The starting design is a 92-residue minibinder that sets the strands of a β-sheet against its target, a response regulator receiver domain protein from Pasteurellaceae. All structures and binding effects described here are computed, and none has been measured.

Target sequence: MNKILIVEDQEEKRNEIEKFILSLDIKAEINNKTSLRGALKEISNNQSAYSLIILDMSLPSYDPSEDDINGGEPESFAGAEILSQMHLRHINIPTIVITQFSKFIGVNVEFKDLDKLFNSKYCDFYKGSIFYNSIDNKWKKELDQLISNLFLKEIN

Starting design: GWRLVSKTFISGDGEEPLTKEVLEEIVKELVKALEEEDVDKEFLKKIAEKHKVEEVFVFIEEPSEKTLGALLIVIDKDGNWYHLLFRAEKEN

In silico complex, binder last:
């Protein structure tokens, strides 16, 4: 049984990712977290339980509550804190980023540059990034390939 | 112009790290440069030289026309990484 954590606050995107993973020919148990703090707590408390983390960059800081149903305003690069904390704590759970950005501005701001930095720093667990678009199926093909590479074992 | 509305320090690598004061100064310089539309590779190199660090990266997203969210990554001469998230809003 492969235990997978999906860290994603947008319900539709989260449900599509979960549905797709469950359609693959792997035995998967999926847990979800929707905030930065919720995810960090789950990862820290369950380090040996998870085989894979699916991580969005943009996340609210806290879980929703009766007083704050959105858990605070989303932080565009909150997923980077999860990667950094995993690195600092030597938590080496394979992690795939699936993210969608509204608009980049500024100097040298392309996702490929951020992907290169993550690859160089977090190579022990970072497996790559996938750009999510709800209109097409490209993210599904890319996710299938990455998951297959992680869980495909040939015993000789 | 852009007005800084929040900043969140993410932990760094090293135990004797670049100080929070240095990181805050870099953020202030970046926000001021964004107001003047002067952030480019040469500016970032000058920031790195001024603060005696190896490299400064900034990644910026505009979730809306009036807000931006950014990730600052600073790499010191020893190869330690420092991360800071900041957010700014557009002034009328």
């Amino acid at each position: 049984m492969n235990k997978i954590l999906i860290v994603e606050d947008q319900e539709e995107k989260r449900n599509e990712i979960e549905k797709f993973i469950l359609s693959l020919d792997i035995k998967a148990e999926i847990n979800n977290k929707t905030s930065l703090r919720g995810a960090l707590k789950e990862i820290s408390n369950n380090q040996s339980a998870y085989s894979l983390i699916i991580l969005d960059m943009s996340l609210p800081s806290y879980d929703p509550s009766e007083d704050d149903i959105n858990g605070g305003e989303p932080e565009s690069f909150a997923g980077a804190e999860i990667l950094s904390q995993m690195h600092l704590r030597h938590i080496n759970i394979p992690t795939i980023v699936i993210t969608q950005f509204s608009k980049f501005i500024g100097v040298n701001v392309e996702f490929k540059d951020l992907d290169k930095l993550f690859n160089s720093k977090y190579c022990d667990f970072y497996k790559g990034s996938i750009f999510y678009n709800s209109i097409d199926n490209k993210w599904k093909k890319e996710l299938d390939q990455l998951i297959s590479n992680l869980f495909l074992k040939e015993i000789n | 112009g852009w007005r800084l509305v929040s900043k969140t320090f993410i932990s760094g690598d090293g135990e004797e790290p670049l100080t929070k004061e240095v990181l805050e100064e870099i953020v202030k310089e970046l926000v001021k440069a964004l107001e003047e539309e002067d952030v480019d590779k040469e500016f970032l190199k000058k920031i790195a030289e001024k603060h005696k660090v190896e490299e400064v990266f900034v990644f910026i997203e505009e979730p809306s026309e009036k807000t931006l969210g950014a990730l600052l990554i600073v790499i010191d001469k020893d190869g330690n990484w420092y991360h800071l998230l900041f957010r700014a809003e557009k002034e009328n």

The binder's Phe59, on strand 2, lies among target residues Phe77, Val109, Asp113, Leu114 and Leu117. Nearby, binder Phe57 and Trp81 also rest against Leu117, while binder Leu71 meets Phe77 and Ala80. Farther along strand 2, Ile60 and Glu62 form backbone hydrogen bonds with Ile105 and Lys103 in a target loop. Salt bridges join binder Asp13, Glu62 and Arg87 to target Lys121, Lys103 and Glu75, respectively.

## Design 1: E61K

E61K reduces predicted binding. The binder's Glu61, on strand 2, hydrogen-bonds to target Ser76 and the backbone of Ser102, and lies against Phe77 and Phe101. Lysine stays beside Ser76 and Phe77 and trades Phe101 for Phe104, but makes neither hydrogen bond. Its new contact may be too little to make up for them.

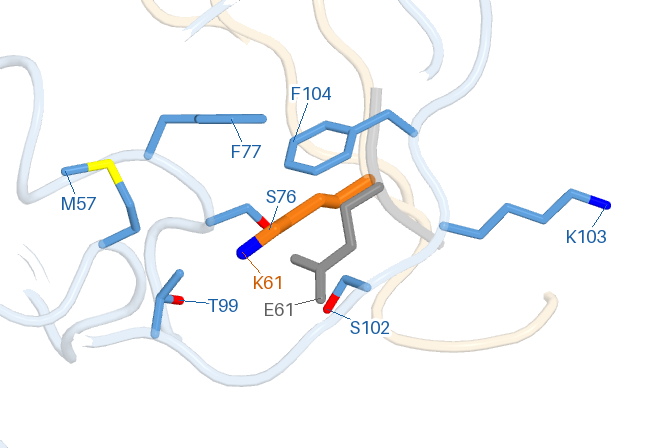
E61K beside target Ser76, Phe77, Ser102 and Phe104, with the old side chain in gray, the new one in orange and target residues in blue. Throughout, dashed lines are the polar contacts of just the one model drawn; the discussion ignores those that don't recur across predictions.

## Design 2: K41L/F59L/E62T

With K41L/F59L/E62T, predicted binding is greatly reduced. The complex cannot be placed reliably, so the new contacts are unknown. In the binder, Lys41 had only grazed target Asn108, while Glu62 made a salt bridge with Lys103 and Phe59 filled the hydrophobic patch around Phe77 and Leu114. Shrinking that ring is a plausible cause, though it is not tested alone.

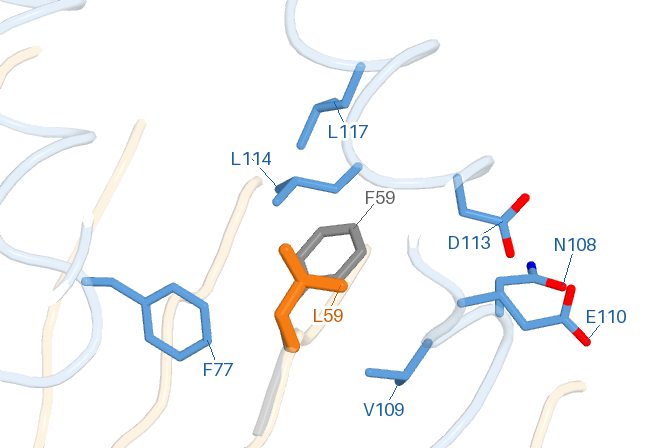
F59L among target Phe77, Val109, Asp113, Leu114 and Leu117.

## Design 3: V39E

V39E leaves predicted binding essentially unchanged. The binder's Val39 sits in a loop against target Val107, and glutamate finds no consistent partner there. This small hydrophobic contact seems dispensable, and the starting design stays in place.

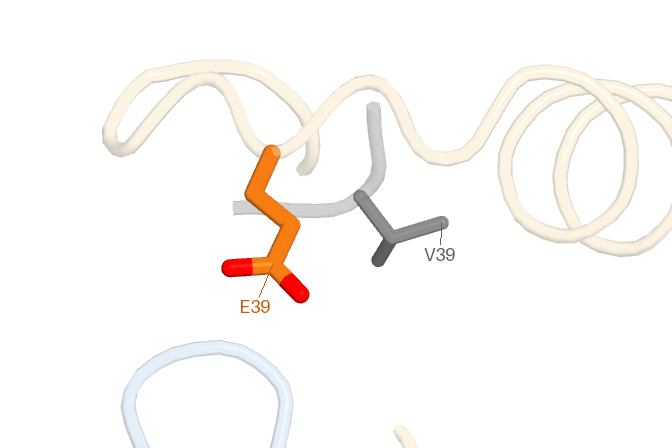
V39E, with the old binder laid onto the new pose and no target residue close enough to draw.

## Design 4: A70S

Predicted binding is reduced by A70S. Both alanine and serine at this strand 3 position only skim target Phe77. Elsewhere, binder Glu62 loses its backbone hydrogen bond with target Lys103, and binder Arg87 gains a bond to the backbone of Pro74. The local contacts do not explain the drop.

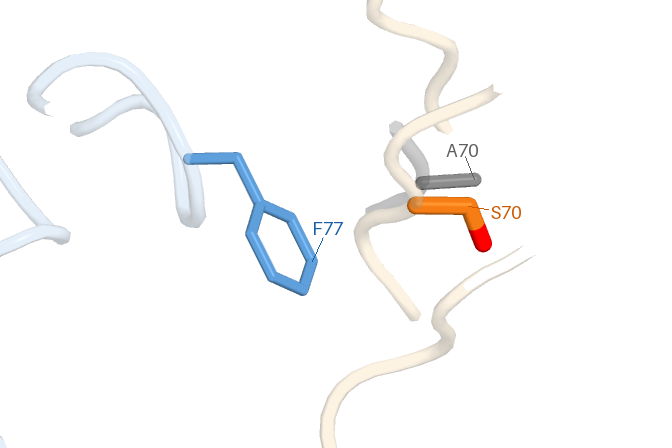
A70S next to target Phe77.

## Design 5: D40I/K41R/A70I

D40I/K41R/A70I brings a large reduction in predicted binding. The binder's new Ile40 sits more closely against target Val107 than aspartate did, but Arg41 only brushes Val107 and Asn108, and Ile70 remains marginal to Phe77. Binder His83 gains packing against Tyr122, while Phe59 loses Val109. Added bulk at the edge may disturb the central fit, although no single mutation can be blamed.

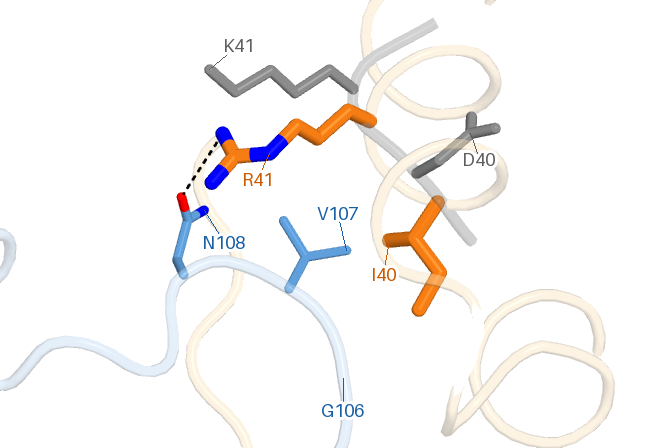
K41R and D40I near target Gly106, Val107 and Asn108.

## Design 6: L85F

L85F reduces predicted binding. On binder strand 4, Leu85 touches target Glu75 and Phe77. Phenylalanine keeps Phe77, gives up Glu75 and reaches Ala80 and Glu81. Despite that wider reach, the rigid ring may fit this surface less comfortably than leucine does.

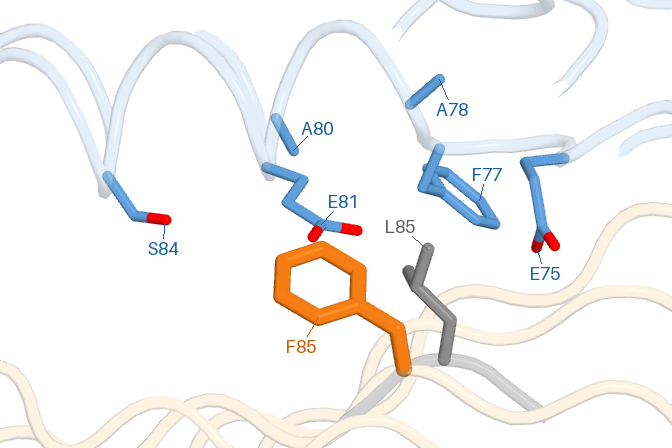
L85F with target Glu75, Phe77, Ala80 and Glu81.

## Design 7: W81Q

With W81Q, predicted binding is improved. The binder's Trp81, on strand 4, lies against target Leu117 and Lys121. Glutamine keeps both contacts and adds a hydrogen bond to the Leu117 backbone, along with a backbone-mediated bond to Lys121.

Elsewhere, binder Leu71 reaches target Phe118, Ile73 reaches Leu117 and Ile10 gains a backbone hydrogen bond to Ser84, although Glu61 loses Phe77. A slimmer, polar side chain may let the sheet settle closer to the target helix. This becomes the best design so far, and W81Q is carried forward.

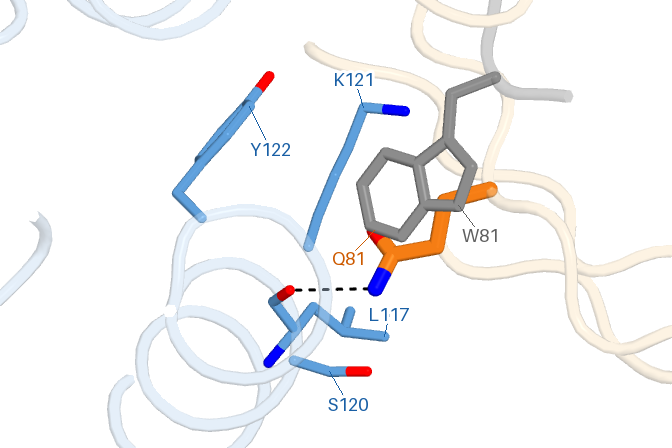
W81Q beside target Leu117, Ser120, Lys121 and Tyr122.

## Design 8: E61R

Predicted binding is about the same after E61R. Binder Arg61 gives up glutamate's hydrogen bonds to target Ser76 and Ser102 and its contact with Phe101, lying instead against Ser76, Phe77 and Phe104. Binder Ile10 also loses Glu81, and Leu85 loses Phe77. Arginine's flat guanidinium group may suit the aromatic rings better than lysine's tip did, though lysine was tried without W81Q. The mutation is not kept.

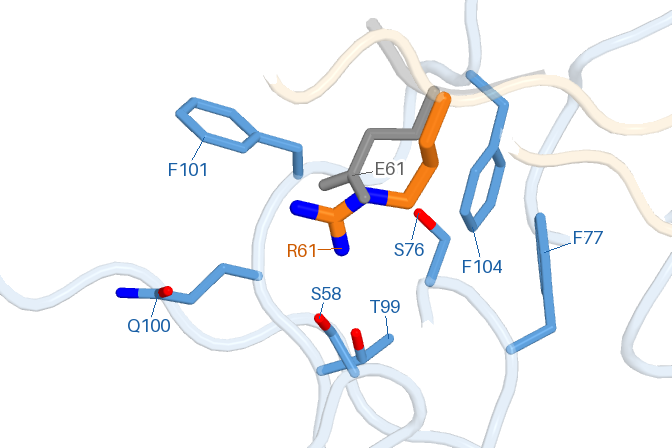
E61R near target Ser76, Phe77, Phe101 and Phe104.

## Design 9: E62V/H83D/R87K

E62V/H83D/R87K reduces predicted binding. Binder Val62 keeps the backbone pairing with target Lys103 and adds a bond to Ser102, but cannot form the salt bridge. Binder Asp83 and Lys87 form new salt bridges, with Lys121 and Glu73 respectively. However, histidine's packing against Phe118, Lys121 and Tyr122 disappears, as do binder Gln81's hydrogen bonds and its contact with Leu117. The new charge pairs apparently do not repay these combined losses.

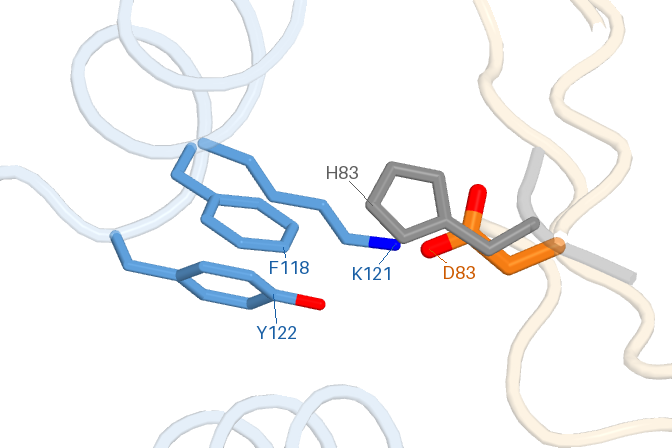
H83D facing target Phe118, Lys121 and Tyr122.

## Design 10: I10Q

For I10Q, predicted binding is reduced. The binder's Ile10, on strand 1, rests against target Ala80 and Glu81 and makes a backbone hydrogen bond to Ser84. Glutamine merely touches Ser84, and binder Leu71 loses Ala80 too. New hydrogen bonds from binder Ser11 to Lys121 and Asp13 to His87 do not compensate, suggesting that this spot prefers a hydrophobic side chain.

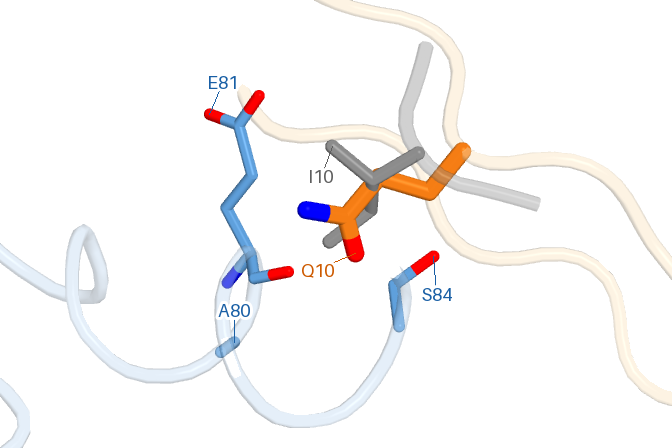
I10Q against target Ala80, Glu81 and Ser84.

## Design 11: K41Q

K41Q makes no appreciable difference to predicted binding. On binder helix 2, glutamine keeps lysine's contact with target Asn108 and adds a hydrogen bond to it, while binder Phe57 picks up Val109. A bond at the rim may gain little because water can satisfy the same groups. The best design so far still carries only W81Q.

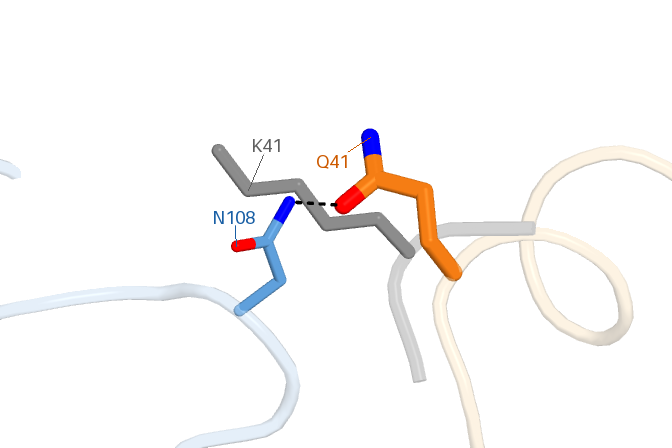
K41Q beside target Asn108.

## Design 12: I60F/P63D/Q81M

Predicted binding is sharply reduced with I60F/P63D/Q81M. Binder Phe60 meets target Val107 in place of Ile105, and Asp63 gains a hydrogen bond to Ser76. Binder Met81 still touches Leu117 and Lys121 but lacks glutamine's hydrogen bonds. Binder Leu71 and His83 also lose Phe118, and Ile10 loses its bond to Ser84. Much of what came with W81Q is thus undone, though each mutation's share is unknown.

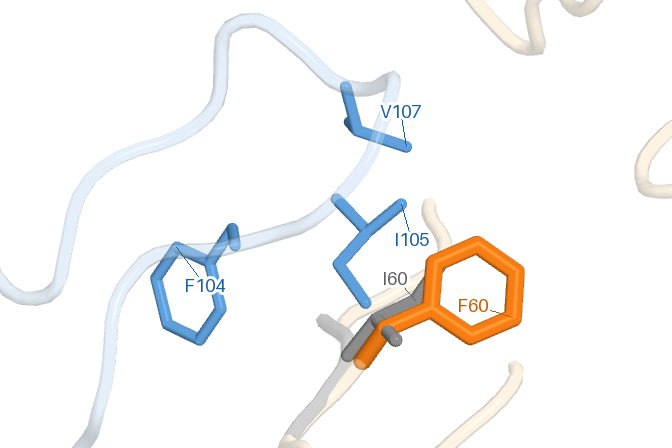
I60F near target Phe104, Ile105 and Val107.

## Design 13: F57A

F57A on its own greatly reduces predicted binding. The binder's Phe57, on strand 2, covers target Leu117. Without the ring, the binder shifts: Ala57 meets Phe104, and binder residues 39, 41 and 44 move against Ile105 and Gly106. Meanwhile, binder Phe59 loses Val109 and Asp113, and Leu71 loses Ala80. Phe57 appears to hold the whole sheet in position, beyond what its direct contact would suggest.

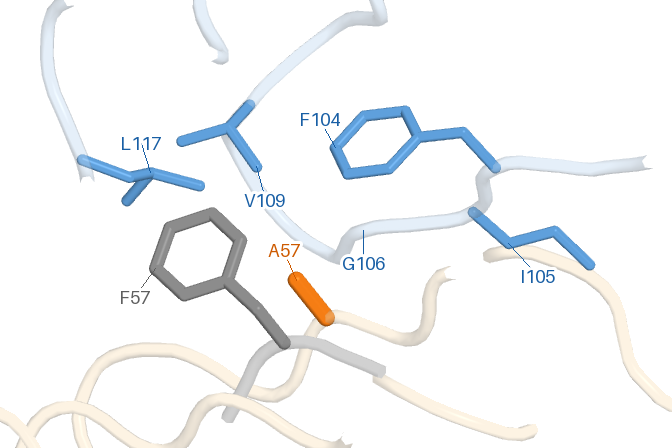
F57A with target Phe104, Ile105, Gly106, Val109 and Leu117.

## Design 14: V58N

After V58N, predicted binding is effectively unchanged. The binder's Val58 sits between the two phenylalanines of strand 2 and touches target Val107. Asparagine holds no lasting contact, while binder Ile10 gains packing against Ser84. As with V39E, losing Val107 seems to cost little, and the mutation is not kept.

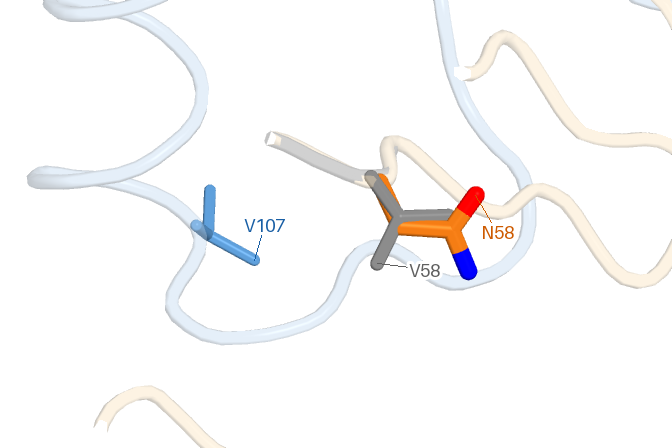
V58N near target Val107.

## Design 15: K41V/L71F/I75V

A large reduction in predicted binding follows K41V/L71F/I75V. Binder Val41 still meets target Asn108, and Val75, like isoleucine, hardly reaches Leu117. On strand 3, Phe71 keeps leucine's contacts with Phe77, Ala80 and Phe118 and adds Leu114. Binder Phe59 loses Asp113, although Ile10 and Phe57 gain contacts. The extra ring might crowd the center, but the contacts do not clearly account for so large a drop.

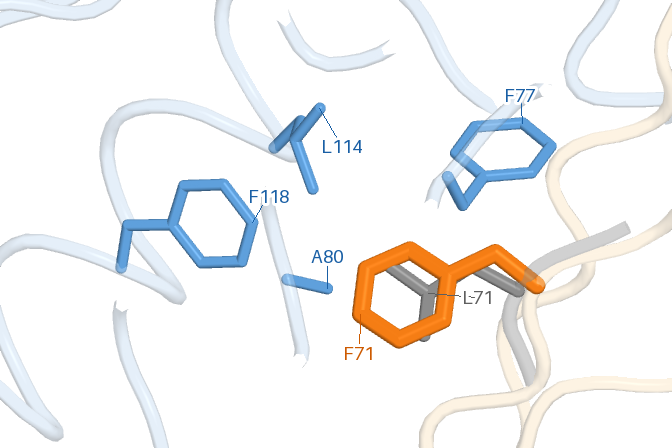
L71F among target Phe77, Ala80, Leu114 and Phe118.

## Design 16: V58P

V58P improves predicted binding. Binder Pro58 gives up valine's contact with target Val107 and only lightly touches Ile105 and Val109. Binder Pro63 gains Ile105, while Ile10 loses Glu81. These changes explain little. Since asparagine also loses Val107 without benefit, proline may help by restricting the backbone between Phe57 and Phe59. V58P joins W81Q in the best design so far.

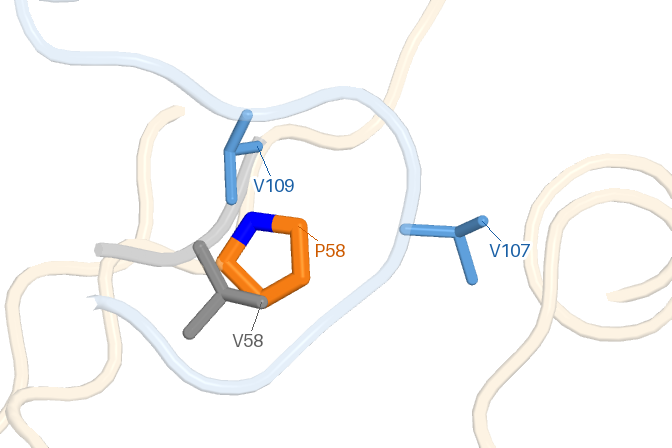
V58P beside target Val107 and Val109.

## Design 17: L44M

L44M leaves predicted binding much as it was. Leucine and methionine on binder helix 2 both make only glancing contact with target Val107. Exchanging similar hydrophobic side chains at the margin seems to matter little, and Leu44 stays.

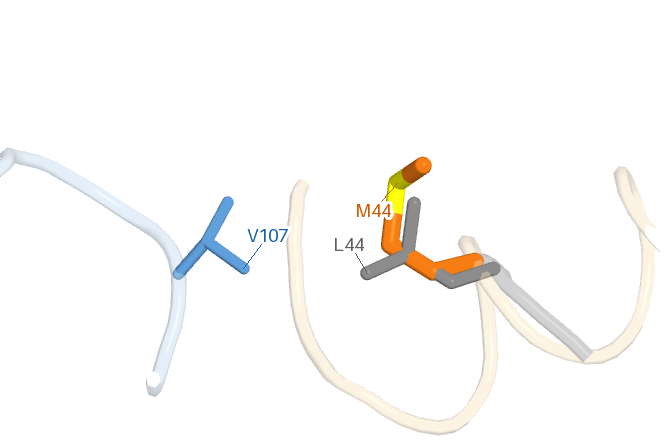
L44M near target Val107.

## Design 18: I10L/E61R/P63E

Predicted binding is improved by I10L/E61R/P63E. Binder Leu10 keeps isoleucine's contacts with target Ala80 and Ser84, including the backbone hydrogen bond, and recovers Glu81. Binder Arg61 loses glutamate's hydrogen bond to Ser76 but spreads across Phe77, Phe101 and Phe104. Binder Glu63 gives up proline's contact with Ile105 and hydrogen-bonds to both the side chain and backbone of Ser76. Binder Phe57 also gains Val109.

E61R alone was neutral in an earlier background, so Glu63 may complement it by taking over Ser76. The gain can only be credited to the group, and all three mutations are kept.

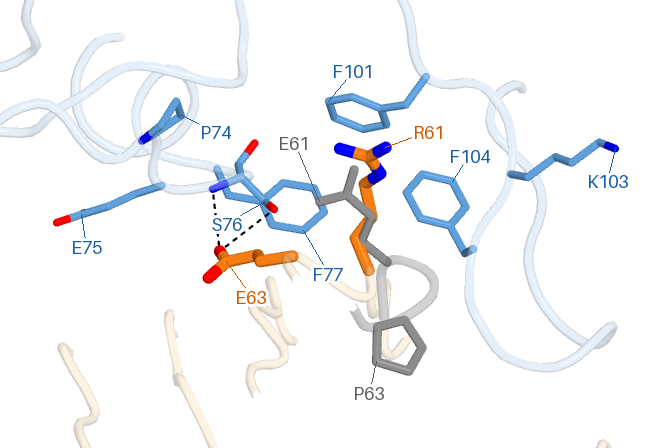
E61R and P63E around target Ser76, Phe77, Phe101 and Phe104.

## What the predictions favor

The best design overall is design 18, carrying I10L/V58P/E61R/P63E/W81Q. Its predicted binding is greatly improved over the start, and its interface is modelled with confidence.

Final design: GWRLVSKTFLSGDGEEPLTKEVLEEIVKELVKALEEEDVDKEFLKKIAEKHKVEEVFPFIREESEKTLGALLIVIDKDGNQYHLLFRAEKEN

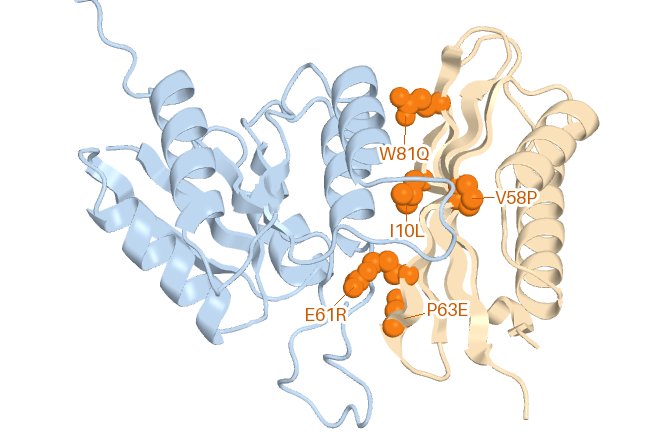
The whole final complex, with the target in pale blue, the binder in pale orange and side chains that differ from the start as orange spheres.

The predictions favor a hydrophobic center fitted to target Phe77, Val109, Leu114, Leu117 and Phe118. Binder Phe57, Phe59 and Leu71 supply it, with the clearest evidence for a large side chain at 57. Beside them, proline is favored at 58, and Ile60 pairs its backbone with target Ile105. Binder position 10 suits a branched hydrophobic residue against target Ala80, Glu81 and Ser84.

Around that center, the favored polar residues also pack against the target. Binder Gln81 lies along Leu117 and bonds to its backbone, while His83 meets Phe118, Lys121 and Tyr122. At the other end, Arg61 covers the target's aromatic loop residues, in combination with Glu63 bonding to Ser76.

The predictions argue against alanine at binder position 57, glutamine at 10, lysine at 61, serine at 70 and phenylalanine at 85. Combinations that shrink Phe59, enlarge Leu71 or strip away Gln81's hydrogen bonds also fare poorly, although the individual causes remain uncertain. Single mutations at 39, 41 and 44, near target Val107 and Asn108, make little difference, so the predictions favor preserving the fit of the sheet over adding contacts at that rim.